# Mutating a nanobody against a Pseudomonas peptidase inhibitor

The target was an inhibitor of cysteine peptidase from an unclassified Pseudomonas.

Target sequence: MNTLLSRCGLGLGIVALAACTGHGPGPQRTVSLSKQSQCPLPLVVGQHVDLKLPSLPTSGFRWKVVDAAPGVLQSLGPEVYTDPEDAGLVGGNGQSLWRFKAIAAGQAHLKLVSQQPWAPEVKPVDTFDCAVVVK

Starting nanobody (VHH): QVQLQESGGGLVQAGGSLRLSCAASGRNFRIFIVAWFRQTPGKEREFVAAITLAGGSTLYADSVKGRLTISRGNAKNTVSLQMNVLKPDDTAVYYCAADAVHSGIIGEYWGQGTQVTVSS

The site on the target comprised Pro57 to Arg62, Pro78 to Asp83, Ser96, and a loop carrying Pro117, Trp118 and Ala119. Residues are numbered sequentially along each chain, not by an antibody scheme.

Each design added one mutation to the current lead, initially the starting nanobody. All structures and binding effects were computed, and only experiments could confirm them.

## 1. F32L

F32L, in CDR1, was computed to be neutral and was not kept. Phe32 had rested against target Pro57, Thr58 and Tyr81, whereas the smaller leucine reached only the first two. Neighboring Ile33 also lost target Gly60, at no evident cost.

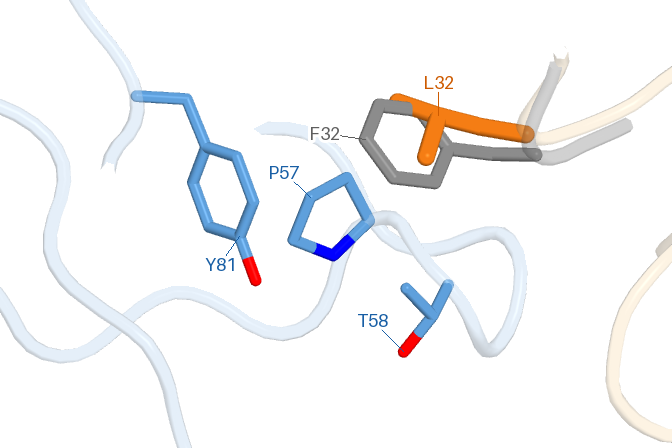
F32L with the old side chain in gray, the new one in orange, and target Pro57, Thr58 and Tyr81 in blue. Each close-up shows one of several predicted models, with close polar atoms joined by dashes; only those that persist from model to model count as bonds in the text.

## 2. L59I

The computed effect of L59I was negligible, so the lead stood. This CDR2 side chain traded target Trp118 for Gln116 and Ala119, suggesting that either isomer could find a resting place on that loop.

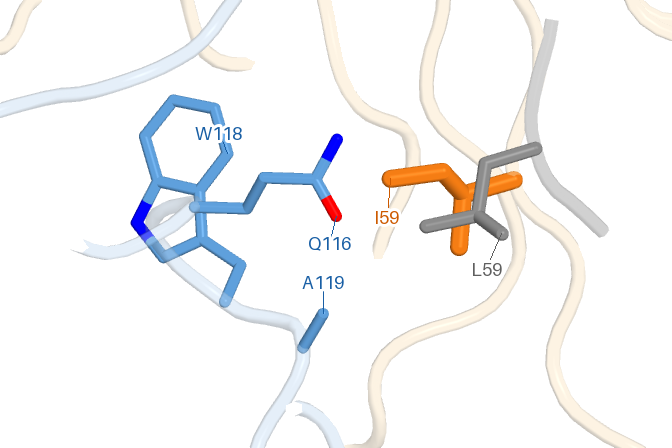
L59I beside target Gln116, Trp118 and Ala119.

## 3. A50P

A50P, also in CDR2, was computed to make little difference and was set aside. Alanine had touched target Trp118, while proline made no stable contact, so this small interaction appeared dispensable.

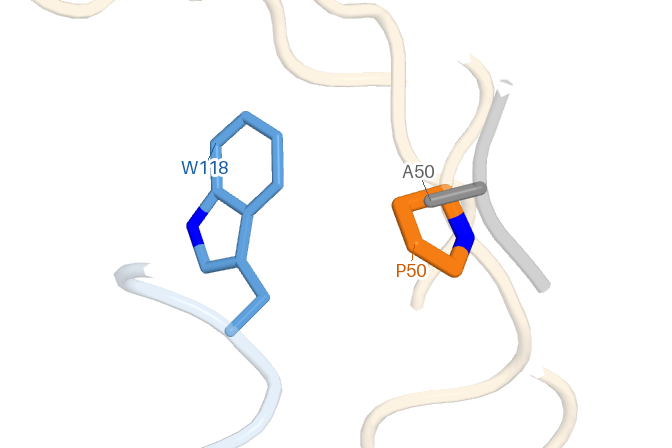
A50P with target Trp118.

## 4. I106D

I106D was computed to be strongly unfavorable and was rejected. In CDR3, Ile106 had nestled among target Pro57, Arg62, Glu79 and Tyr81. Aspartate kept the backbone hydrogen bond to Glu79 and formed a salt bridge with Arg62, but lost Pro57 and Tyr81 and brought its negative charge close to that of Glu79. Repulsion and lost nonpolar contact probably outweighed both the salt bridge and new contacts from binder Ala54 and Val101.

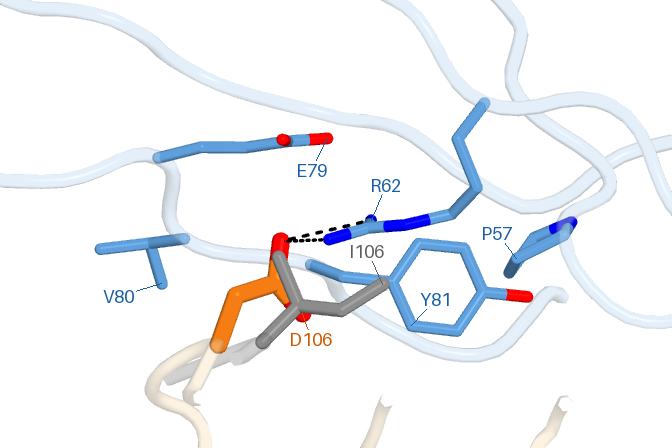
I106D among target Pro57, Arg62, Glu79, Val80 and Tyr81.

## 5. G104Y

G104Y was computed to be neutral, leaving the lead unchanged. Like glycine, tyrosine at this CDR3 position formed a backbone hydrogen bond with target Tyr81, an interaction that needs no particular side chain. Binder Phe37 lost its packing against target Trp118, as did binder Asp99 against target Arg62, without a clear penalty.

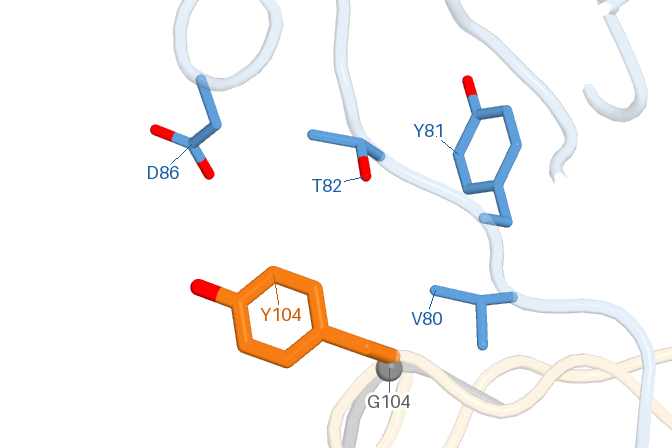
G104Y near target Val80, Tyr81, Thr82 and Asp86.

## 6. A54H

No appreciable change was computed for A54H, and alanine stayed. Both residues only grazed target Thr58 from CDR2, so the larger ring added little to the interface.

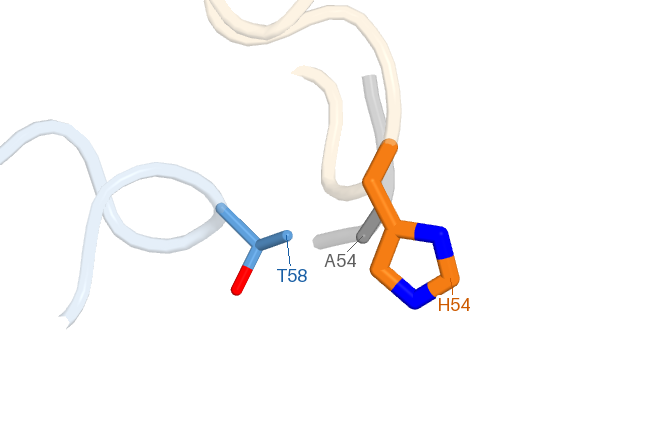
A54H beside target Thr58.

## 7. V101D

The CDR3 mutation V101D was computed to be highly unfavorable and was discarded. Val101 had no persistent target contact, and the variant could not be placed reliably, so contacts did not explain the result. The added charge may have disturbed the loop's conformation.

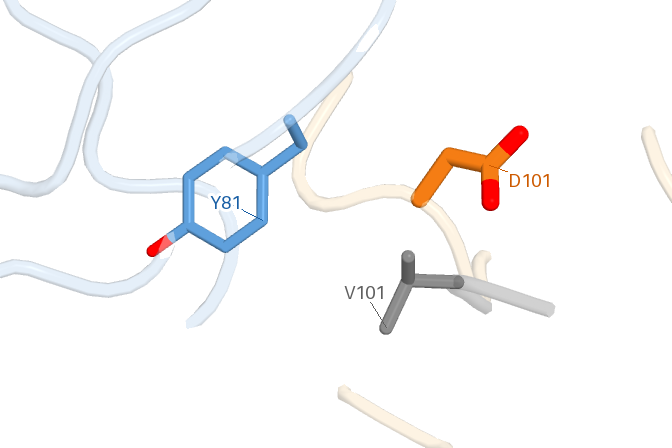
V101D overlaid on the earlier design's pose, with target Tyr81.

## 8. G104L

G104L had an essentially neutral computed effect and was not adopted. The backbone bond to target Tyr81 persisted, and the leucine side chain found no partner of its own.

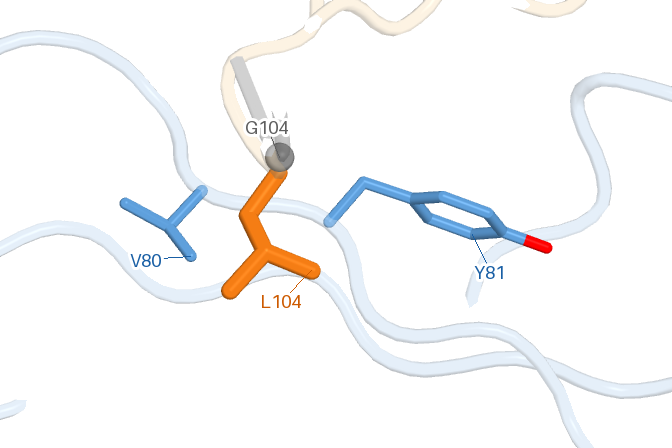
G104L next to target Val80 and Tyr81.

## 9. I106L

I106L was computed to be favorable, and this design became the current lead. Leucine retained contact with target Arg62, Glu79 and Tyr81, including the backbone bond to Glu79, though it lost Pro57 in this model. No new contact accounted for the gain. Moving the branch point away from the backbone may have eased the fit while keeping the side chain nonpolar.

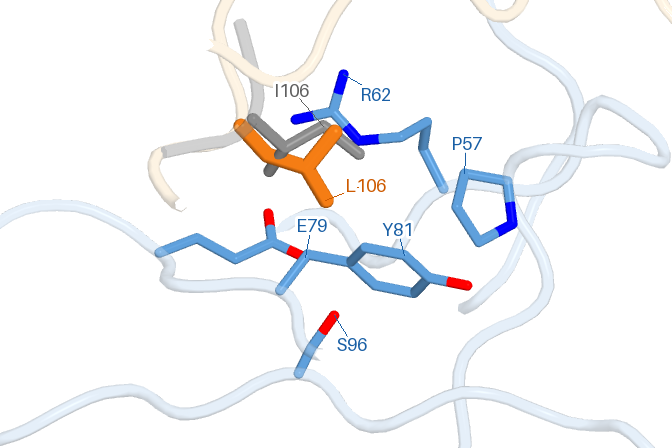
I106L among target Pro57, Arg62, Glu79, Tyr81 and Ser96.

## 10. G104K

Added to the new lead, G104K was computed to be neutral, and glycine remained. Lysine preserved the backbone bond to target Tyr81, as tyrosine and leucine had. This position seemed to contribute through its main chain.

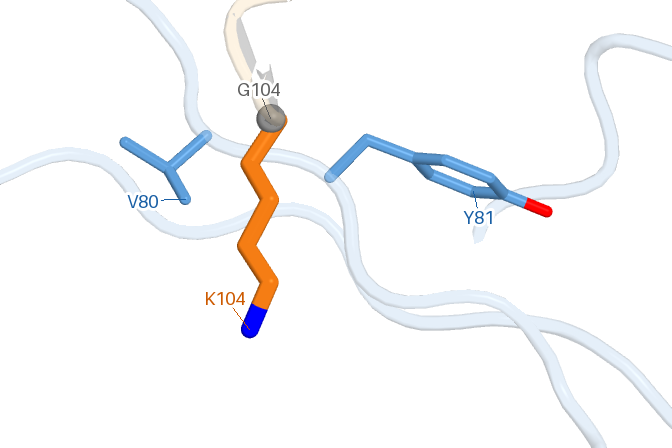
G104K alongside target Val80 and Tyr81.

## 11. E108Y

E108Y, in CDR3, was computed to be unfavorable and was dropped. Glu108 had hydrogen-bonded to target Trp118, whereas tyrosine lay against Pro117 and Trp118. That tryptophan also gained contact with binder Ala50 and lost it with binder Asp99. The added packing apparently could not replace the glutamate's hydrogen bond or charge.

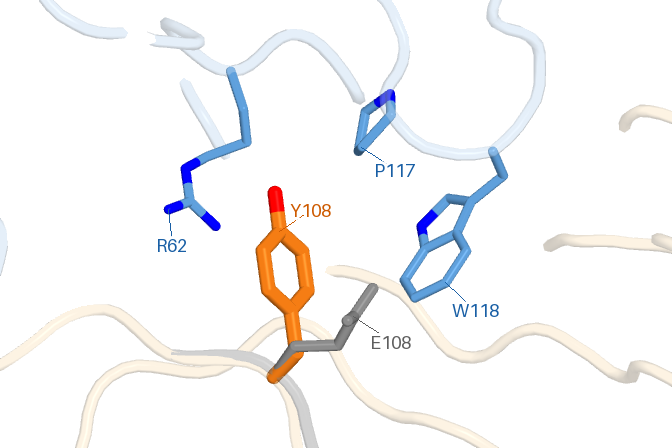
E108Y with target Arg62, Pro117 and Trp118.

## 12. E108I

An unfavorable effect was computed for E108I, so glutamate stayed. Isoleucine gave up the hydrogen bond to target Trp118 and made no lasting contact in return, while the same contact changes recurred at binder Ala50 and Asp99. Both replacements thus pointed to a useful polar role for Glu108.

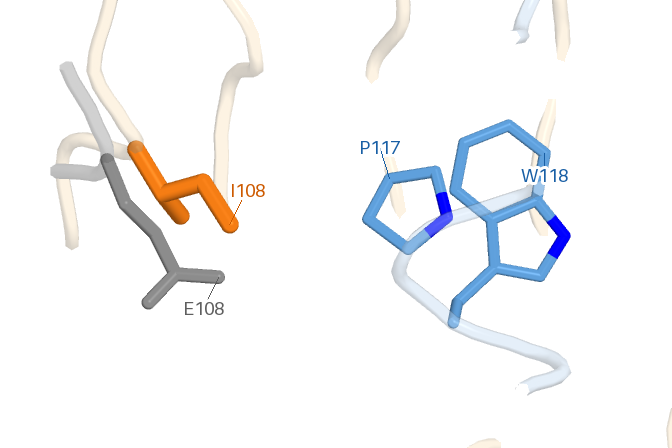
E108I near target Pro117 and Trp118.

## 13. I33T

I33T was computed to be favorable and joined I106L in the current lead. In CDR1, isoleucine had contacted target Gly60 and Trp118. Threonine kept only Trp118, and binder Ala50 regained its contact with that residue. A smaller, more polar side chain may have let the tryptophan settle better, although the contacts alone did not establish this.

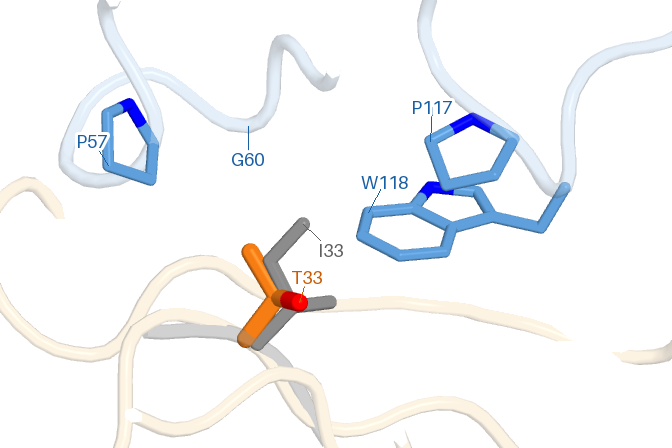
I33T with target Pro57, Gly60, Pro117 and Trp118.

## 14. F32I

F32I was computed to be unfavorable and was not carried forward. Isoleucine held target Pro57 and Thr58 but lost Tyr81, and binder Leu59 parted from target Ala119. Leucine had also lost Tyr81 without penalty, so that loss was an incomplete explanation. Isoleucine's branching near the backbone, or the changed lead, may have mattered.

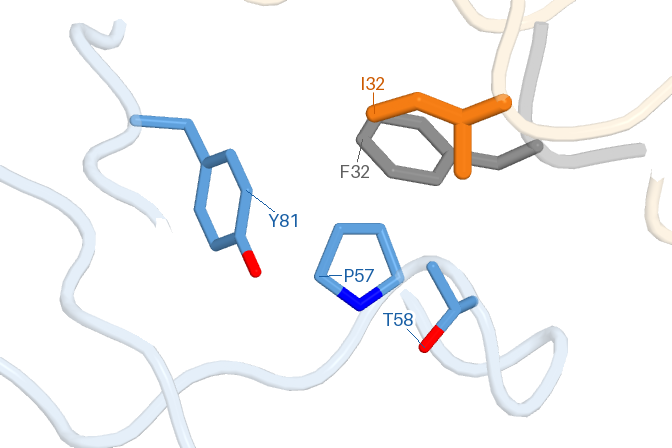
F32I beside target Pro57, Thr58 and Tyr81.

## 15. L106F

For L106F, the computed effect was unfavorable, and leucine was retained. In the current lead, Leu106 touched target Pro57 as well as Arg62, Glu79 and Tyr81. Phenylalanine met the same residues but lost the backbone bond to Glu79, suggesting that its bulk displaced the main chain. Elsewhere, binder Val101 gained target Tyr81, and binder Leu59 lost target Ala119.

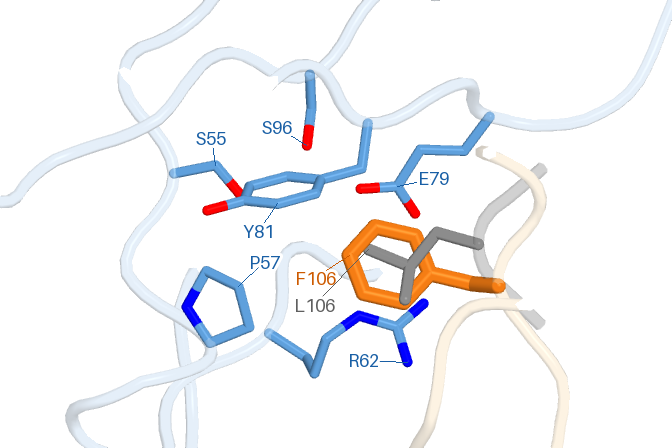
L106F among target Ser55, Pro57, Arg62, Glu79, Tyr81 and Ser96.

## 16. D99E

D99E, in CDR3, was computed to be strongly unfavorable and was rejected. Aspartate had both packed against target Arg62 and formed a salt bridge with it, and glutamate kept only the bridge. Binder Leu59 and Leu106 also lost target Ala119 and Pro57, respectively. The extra methylene probably shifted a closely fitted interface, even with the charge conserved.

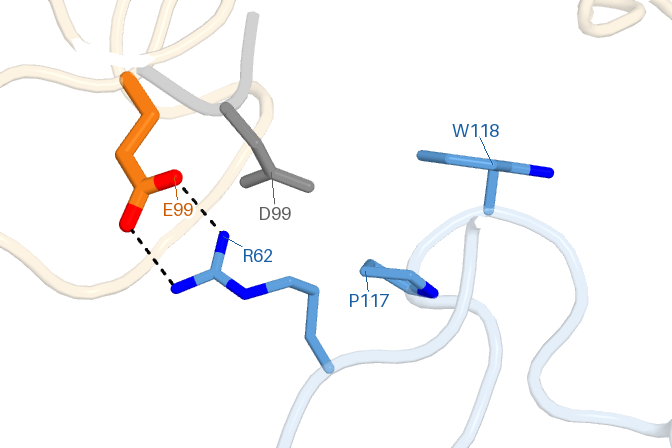
D99E with target Arg62, Pro117 and Trp118.

## The resulting design and what the target wants

The best design combined I33T and I106L, and its predicted binding was far more favorable than that of the starting nanobody.

Final sequence: QVQLQESGGGLVQAGGSLRLSCAASGRNFRIFTVAWFRQTPGKEREFVAAITLAGGSTLYADSVKGRLTISRGNAKNTVSLQMNVLKPDDTAVYYCAADAVHSGILGEYWGQGTQVTVSS

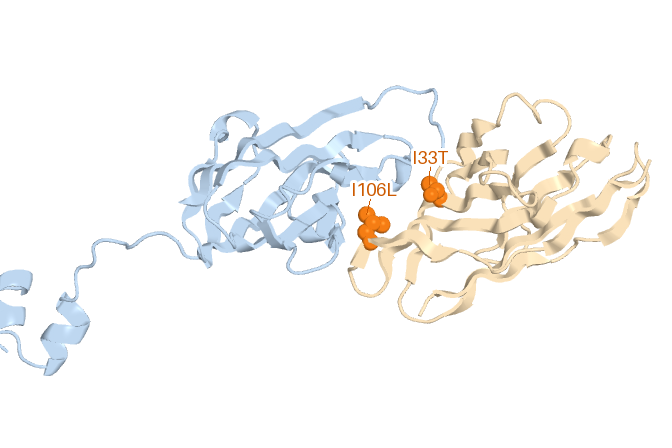
The final complex, with the target in pale blue, the binder in pale orange, and the I33T and I106L side chains as orange spheres.

The predictions favored a binder that surrounded target Trp118 with Thr33, Ala35, Phe37, Phe47 and Ala50, with threonine preferred over isoleucine at 33. Also in CDR1, Arg30 paired with target Asp83, and position 32 covered target Pro57 and Thr58, where phenylalanine served well and leucine was tolerated in the starting design.

In CDR3, they favored backbone hydrogen bonds from positions 104 and 106 to target Tyr81 and Glu79, a medium-sized nonpolar leucine at 106, a short acidic aspartate at 99 facing target Arg62, and glutamate at 108. Binder positions 50, 54, 59 and 104 accepted the mutations tried without benefit. The predictions argued against aspartate at 101 or 106, phenylalanine at 106, a longer acid at 99, isoleucine at 32, and tyrosine or isoleucine at 108.